The target was a sensory histidine kinase/response regulator from Legionella.

Target sequence, possibly a single domain: MSQSMKQILLVEDELETRLIIHLMLHLRQFEVDFAEDGQAAVKMANNKKYDYILMDIGLPKLSGIDACIAIRNNEAQKMQLKVTPIIAISERVQLPEIEQCLEVGMNAILLKPIQPQCFERLITSLEKESSY

Starting minibinder sequence: SEEEANGLPPELQKHFRRYYQLVRLVVKLFFKQTKELGITSKEKLRQIWAAIREFRKGVIISGMKKKGFDEKGFKALDRALDKFDKIVEKRIEQ

Predicted structure:
Amino acid sequence: MSQSMKQILLVEDELETRLIIHLMLHLRQFEVDFAEDGQAAVKMANNKKYDYILMDIGLPKLSGIDACIAIRNNEAQKMQLKVTPIIAISERVQLPEIEQCLEVGMNAILLKPIQPQCFERLITSLEKESSY
Amino acid sequence: SEEEANGLPPELQKHFRRYYQLVRLVVKLFFKQTKELGITSKEKLRQIWAAIREFRKGVIISGMKKKGFDEKGFKALDRALDKFDKIVEKRIEQ
């Protein structure tokens, strides 16, 4: 299995969640960039290729939903064949929220507090899909 | 600790106690997750903790600046982090 440093963008404005998720990611050898709001996330995703984006959908002002829409629009403008996997981070998993995340093009949802084993299984699943 | 928080302006004491509890939680999760991943080398554990400590200090300082903490608050954080560093080192050596 090839060893490479995966690049992940964590979009989270809440300090506690950033610290906890960073620990989980660092221990799993991800290189992590941070955005505190959706506008920063869109700019960073446009300027650097990430293997994954973890997006808190409860961001202030420009929501994670709107940020995802903008990122997908930028990818379409660049004619990217493979979109960046965007994983929603949510405090709740209710049907309307799930449907909205999927509608705007997010690839998965993780419930806070994020369990490391759930994250690992999700990444494995997403890597199989992206191997095309 | 509570003593370090009590030396701060009352409006900031709640925020400082939260930061202290977050670092405490990170220490707990560090040992839980490194054990689950099978990381047993003391040298590797020290390297990982050093990186986590530096990152967490930076993130917490940024948050403290947004809440209006001053040099006294930052020194209180340094003392708390030094205390946790000693706890982490002691557990790594056992």
């Amino acid at each position: 299995m090839s060893q490479s440093m995966k690049q992940i963008l964590l979009v989270e404005d809440e300090l506690e969640t950033r610290l906890i998720i960073h620990l989980m990611l660092h221990l799993r050898q991800f290189e992590v960039d941070f955005a505190e709001d959706g506008q920063a996330a869109v700019k960073m995703a446009n300027n650097k290729k990430y293997d994954y984006i973890l997006m808190d959908i409860g961001l202030p002002k420009l929501s994670g939903i709107d940020a995802c829409i903008a990122i997908r629009n930028n990818e379409a403008q660049k004619m990217q064949l493979k979109v960046t996997p965007i994983i929603a981070i949510s405090e709740r998993v209710q049907l309307p929220e799930i449907e909205q995340c999927l509608e705007v093009g997010m690839n998965a949802i993780l419930l806070k507090p994020i369990q490391p084993q759930c994250f690992e299984r999700l990444i494995t699943s997403l890597e199989k899909e992206s191997s095309y | 600790s509570e003593e370090e928080a009590n030396g701060l302006p009352p409006e900031l004491q709640k925020h400082f106690r939260r930061y202290y509890q977050l670092v405490r939680l990170v220490v707990k999760l560090f040992f839980k997750q490194t054990k689950e991943l099978g990381i047993t080398s003391k040298e590797k554990l020290r390297q990982i903790w050093a990186a986590i400590r530096e990152f967490r200090k930076g993130v917490i300082i940024s948050g403290m600046k947004k809440k209006g903490f001053d040099e006294k608050g930052f020194k209180a954080l340094d003392r708390a982090l030094d205390k946790f560093d000693k706890i982490v080192e002691k557990r790594i050596e056992q």

All structures and binding outcomes here were computed predictions, not measurements.

## Variant 1: A50K+F55G

The A50K+F55G variant was predicted to bind less strongly than the starting design, which served as the first template. In the binder's second helix, Phe55 had rested against target His22 and Phe34, while Ala50 had made no steady contact. The variant could not be placed reliably on the target. Losing the aromatic ring to glycine, which also tends to destabilize helices, was the likelier cause, although the substitutions were not tested separately.

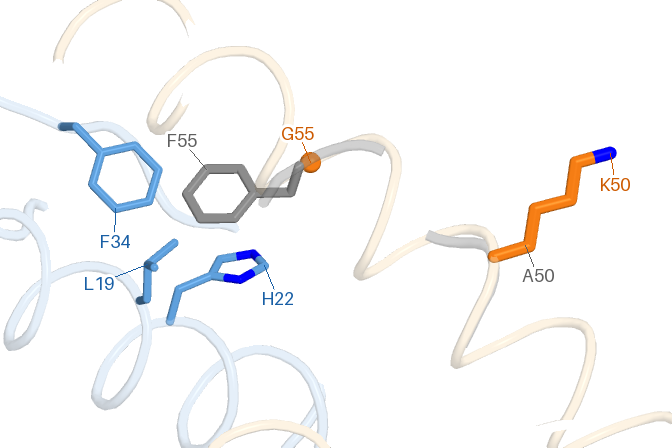
A50K+F55G is overlaid on the template's pose near target Leu19, His22 and Phe34, with old side chains in gray, new ones in orange and target residues in blue. The close-ups each come from a single predicted structure, whose polar contacts are dashed; the description keeps to bonds found in a majority of the models.

## Variant 2: L22F+I52M

Carrying L22F+I52M, the binder was expected to be weaker than the template. Leu22 in its first helix had touched target Leu15, Glu16 and Leu19, and Ile52 in its second had touched target Leu23 and His26. No dependable binding arrangement emerged. Both replacements were hydrophobic, so a mismatch in shape at either site was a plausible explanation.

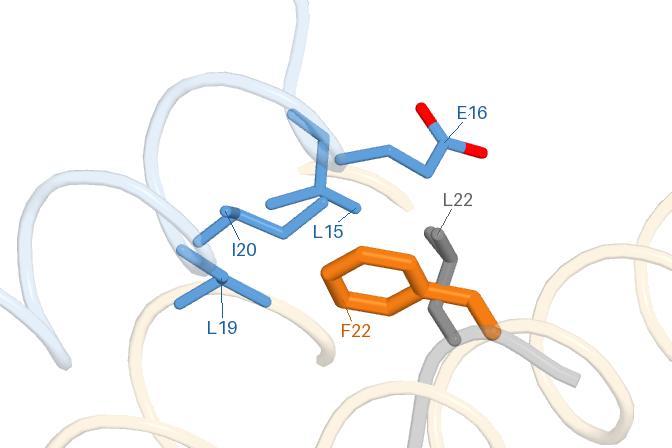
L22F is shown with target Leu15, Glu16, Leu19 and Ile20.

## Variant 3: F55Q

Against the target, F55Q made for a worse predicted binder than the template. Glutamine put a polar amide where the binder's ring had met target His22 and Phe34, and the binder's placement became uncertain. This single substitution suggested that the site needed a nonpolar surface.

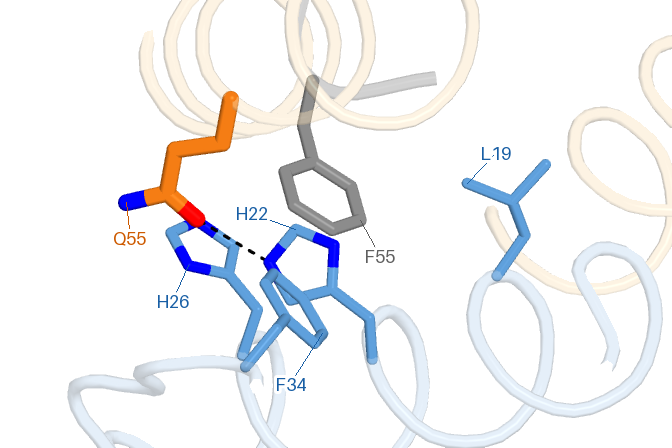
F55Q is shown with target Leu19, His22, His26 and Phe34.

## Variant 4: R18K+Q33I

With the template as the baseline, R18K+Q33I lowered predicted affinity. In the binder's first helix, Arg18 had formed a salt bridge with target Glu14, while Gln33 had touched target Leu27 and hydrogen-bonded to target Arg28. Lysine kept the positive charge, but isoleucine's side chain could not hydrogen-bond. That loss may have mattered, though the pairing and an unresolved binding mode left the cause open.

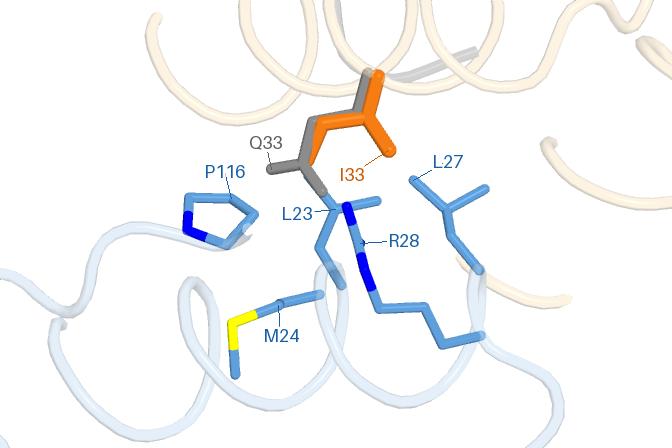
Q33I is overlaid on the template's pose near target Leu23, Met24, Leu27 and Arg28.

## Variant 5: V59M

In the model, the V59M variant seemed to bind about as strongly as the template. Val59 in the binder's second helix had contacted target Leu15 and Leu19, and the longer methionine also reached target Arg18 and Phe34. The cost of ordering a flexible side chain may have offset that reach. The template stayed as it was.

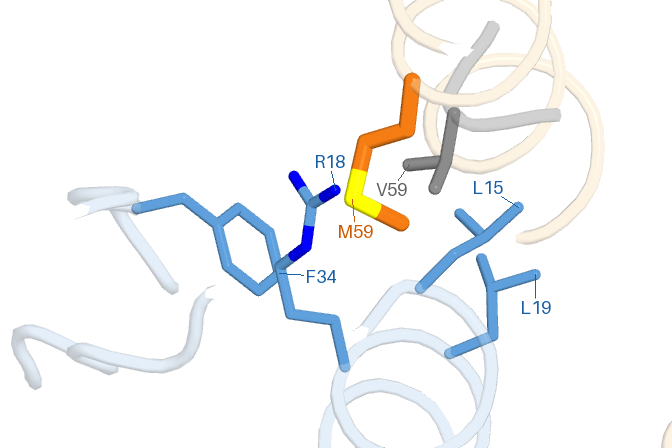
V59M is shown with target Leu15, Arg18, Leu19 and Phe34.

## Variant 6: R56S

Carrying R56S, the binder was predicted to be far stronger than the template. Arg56 in its second helix had lain against target Leu19 and hydrogen-bonded to that residue's backbone. Serine kept the contact without the bond. Elsewhere, binder Leu25, Val26 and Val59 gained contacts with target Glu16, Leu19 and Arg18, respectively. Removing a bulky side chain probably let both helices settle better against the target. This variant became the template.

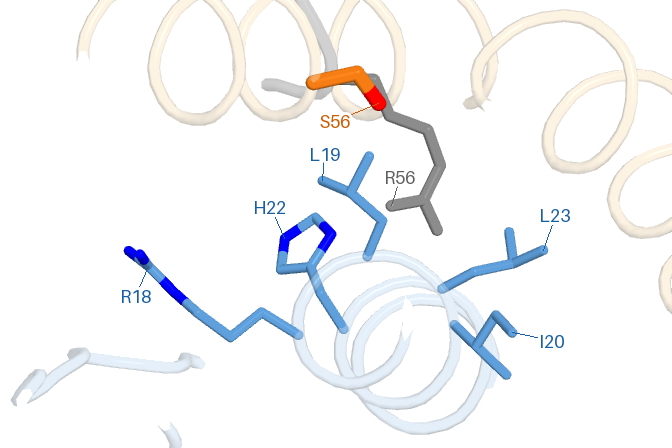
R56S is shown with target Arg18, Leu19, Ile20, His22 and Leu23.

## Variant 7: S56F

S56F made for a far worse predicted binder than the new template. Phenylalanine still touched target Leu19, as serine had, but binder Leu25 and Val26 lost their contacts with target Glu16 and Leu19. Since both arginine and phenylalanine fared poorly beside serine, size seemed to matter more here than charge. Ser56 was retained.

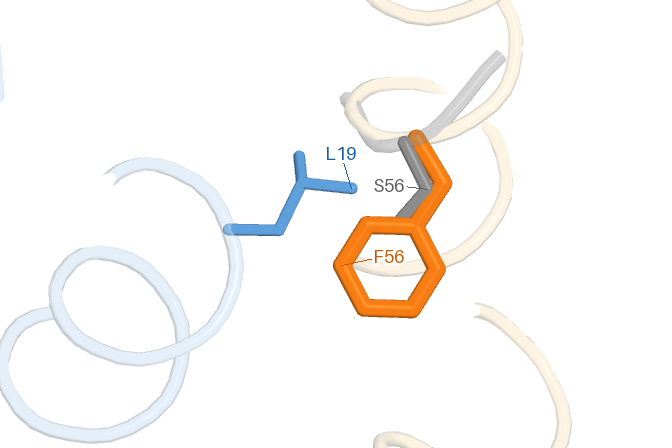
S56F is shown with target Leu19.

## Variant 8: I52Q

Relative to the template, I52Q kept computed affinity near baseline. Binder Ile52 had leaned on target Leu23 and His26, whereas glutamine touched Leu23 and hydrogen-bonded to target His22. A backbone hydrogen bond also appeared between binder Ile48 and target His26, while binder Leu25 lost target Glu16. Gains and losses apparently balanced, and the substitution was not carried forward.

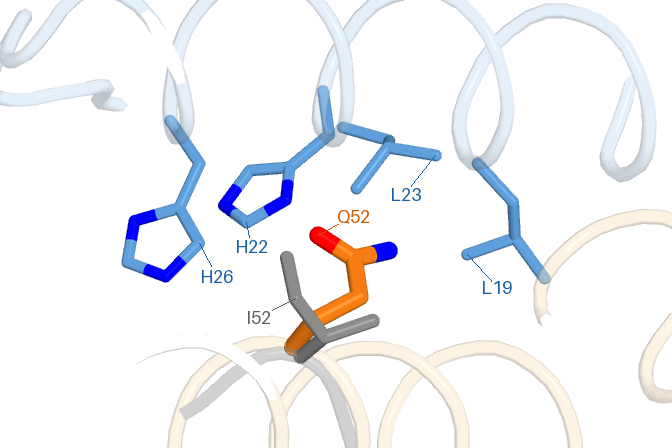
I52Q is shown with target Leu19, His22, Leu23 and His26.

## Variant 9: F55A

The F55A variant was modelled as binding far less strongly than the template. There, binder Phe55 had spanned target Leu19, His22 and Phe34, but alanine only grazed His22. Binder Val59 picked up target Phe34, while binder Ser56 lost target Leu19. A methyl group was probably too small to cover this patch.

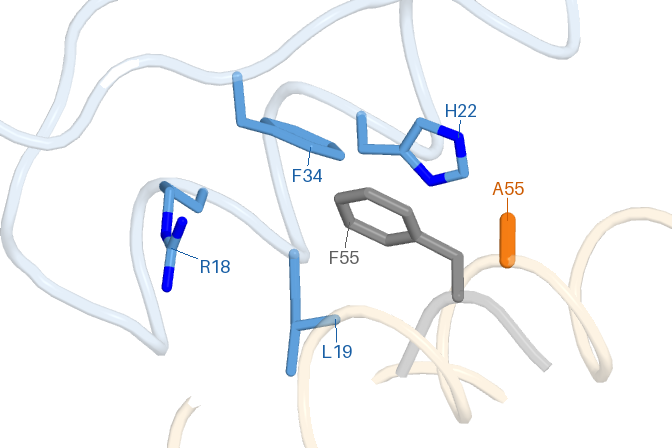
F55A is shown with target Arg18, Leu19, His22 and Phe34.

## Variant 10: Q33E

With Q33E, the binder was expected to be much weaker than the template. Glutamate kept the contact with target Leu27, added target Leu23 and turned the hydrogen bond with target Arg28 into a salt bridge, while binder Ser56 lost target Leu19. These contacts did not readily explain so large a drop. One possibility was that stripping water from a charge beside leucines cost more than the salt bridge returned.

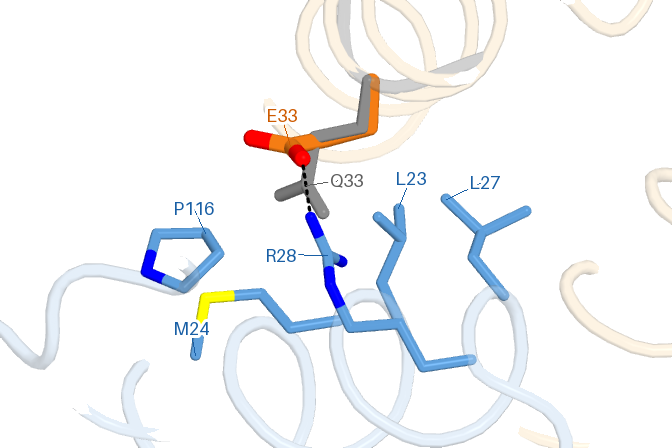
Q33E is shown with target Leu23, Met24, Leu27 and Arg28.

## Variant 11: Q33V+E36S

Against the target, Q33V+E36S gave a far worse predicted binder than the template, with no trustworthy placement. In the binder's first helix, Gln33 had engaged target Leu27 and Arg28, whereas Glu36 had only brushed target Gln117. Loss of glutamine's reach and hydrogen bond was the more plausible cause, but a contribution from E36S could not be excluded.

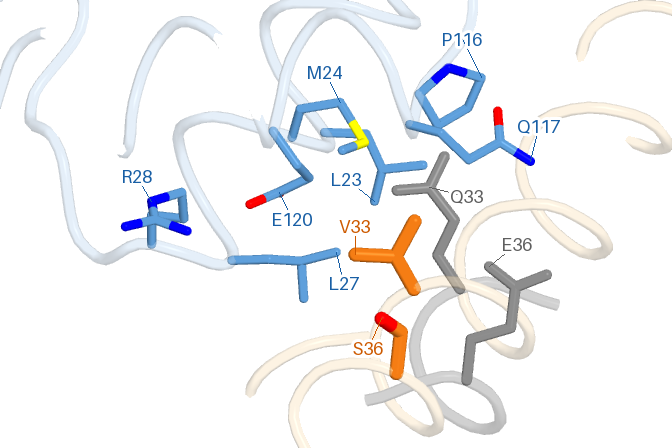
Q33V+E36S is shown with target Leu27, Arg28, Pro116, Gln117 and Glu120.

## Variant 12: V26Y+F55Q

Compared with the template, V26Y+F55Q sharply lowered predicted affinity. Val26 in the binder's first helix and Phe55 in its second had both touched target Leu19, with Phe55 also covering target His22 and Phe34. The geometry of the new complex was uncertain. F55Q had already been unfavorable alone, so the result said little about the larger tyrosine.

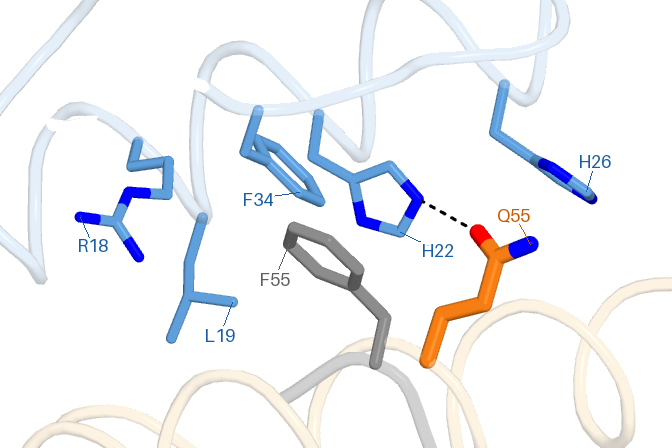
F55Q is shown with target Arg18, Leu19, His22, His26 and Phe34.

## Variant 13: I48E

In the model, the I48E variant seemed to bind more strongly than the template. Ile48 in the binder's second helix had touched target Leu27, and glutamate preserved that contact while hydrogen-bonding to target His26. Binder Leu29 gained target Leu23, binder Ile52 gained target Leu27, and binder Gln33 traded Leu27 for Leu23. Glutamate probably suited the site because its methylene groups could meet the leucine while its carboxylate reached the histidine. This variant became the template.

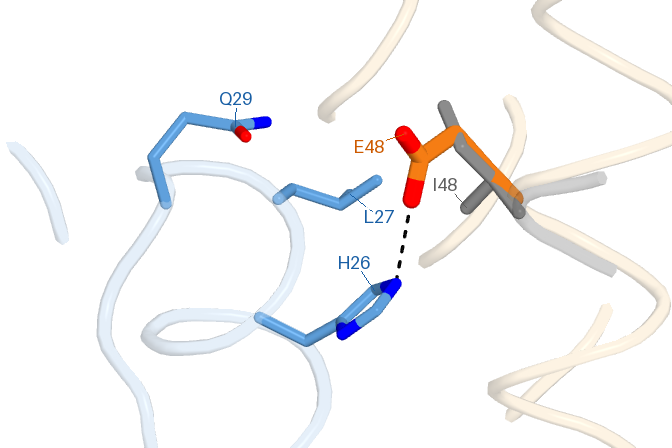
I48E is shown with target His26, Leu27 and Gln29.

## Variant 14: F30Y

Carrying F30Y, the binder was predicted to be little different from the template. Phe30 in its first helix had only skimmed target Leu23 and Leu27, while tyrosine sat more fully against Leu27. The added hydroxyl appeared to be tolerated without clear benefit, and phenylalanine was kept.

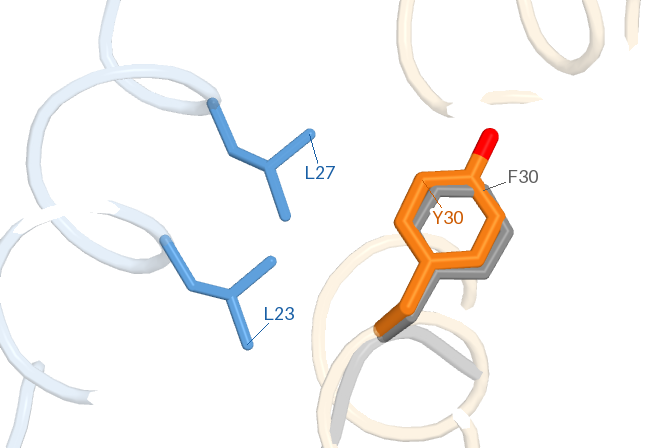
F30Y is shown with target Leu23 and Leu27.

## Variant 15: F55V+V59L

F55V+V59L made for a better predicted binder than the template. Binder Val55 held on to target His22 and Phe34 but gave up Leu19. One helical turn along, Leu59 kept target Leu19 and exchanged Leu15 for target Arg18 and Phe34. The binder's own Arg18 gained a salt bridge with target Glu16, while its Ala51 and Ser56 lost target His26 and Leu19, respectively.

Valine may have supplied nonpolar bulk that glycine, alanine and glutamine lacked, with the larger leucine helping to cover the same patch. Neither substitution was tested alone, so the credit belonged to the pair, and both entered the template.

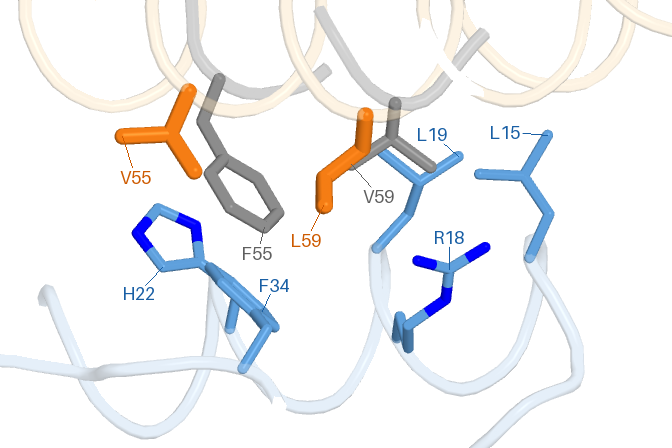
F55V+V59L is shown with target Leu15, Arg18, Leu19, His22 and Phe34.

## Variant 16: L22F+Q33R

With the template as the baseline, L22F+Q33R greatly lowered computed affinity. Binder Phe22 met target Leu15, Glu16 and Leu19, just as leucine had. Binder Arg33 kept target Leu23 and reached Pro116, but lost target Met24 and the hydrogen bond to Arg28. Binder Ala51 regained target His26, and the salt bridge from binder Arg18 to target Glu16 disappeared. Repulsion from target Arg28, crowding by the new ring, or both could have been responsible. Neither substitution was kept.

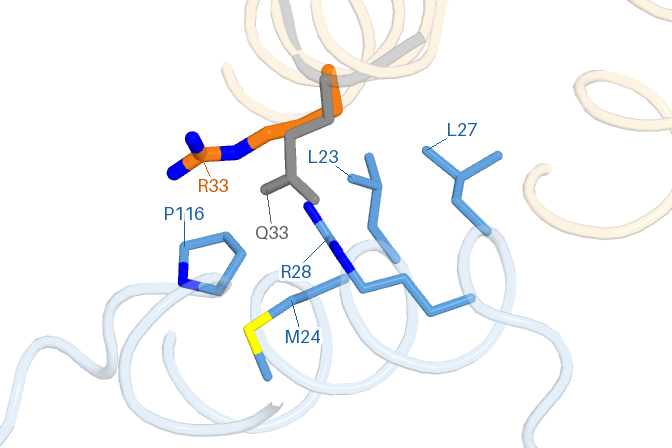
Q33R is shown with target Leu23, Met24, Leu27, Arg28 and Pro116.

## What the predictions favored

The best design was variant 15, which carried I48E+F55V+R56S+V59L and was predicted to bind far more strongly than the start, through a confidently modelled interface.

Final sequence: SEEEANGLPPELQKHFRRYYQLVRLVVKLFFKQTKELGITSKEKLRQEWAAIREVSKGLIISGMKKKGFDEKGFKALDRALDKFDKIVEKRIEQ

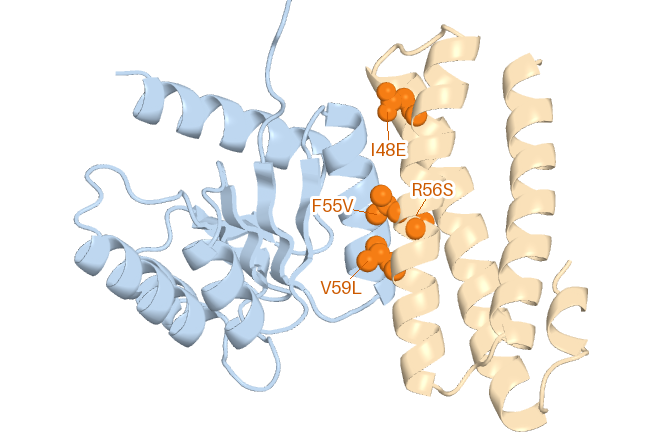
The whole final complex is shown with the target in pale blue, the binder in pale orange and side chains that differ from the start as orange spheres.

The predictions favored two binder helices covering the target's hydrophobic stripe of Leu15, Leu19, Ile20, Leu23 and Leu27. Binder Tyr19, Leu22, Leu25, Leu29, Thr34, Leu37 and Ile52 supplied much of that cover, while Val55 and Leu59 extended it to target His22 and Phe34. Polar links accompanied this packing: binder Gln33 and Glu48 hydrogen-bonded to target Arg28 and His26, and binder Arg18 and Lys66 formed salt bridges with target Glu16 and Glu36.

On the binder, the preferred side chains were a small one at position 56, neutral glutamine at 33, glutamate at 48 and a branched hydrophobic pair at 55 and 59. Tyrosine at 30 and glutamine at 52 were tolerated without gain. Phenylalanine at 22 remained suspect, having appeared only in unfavorable pairs. The predictions argued most clearly against bulk at 56, a negative charge at 33, and a tiny or polar side chain at 55.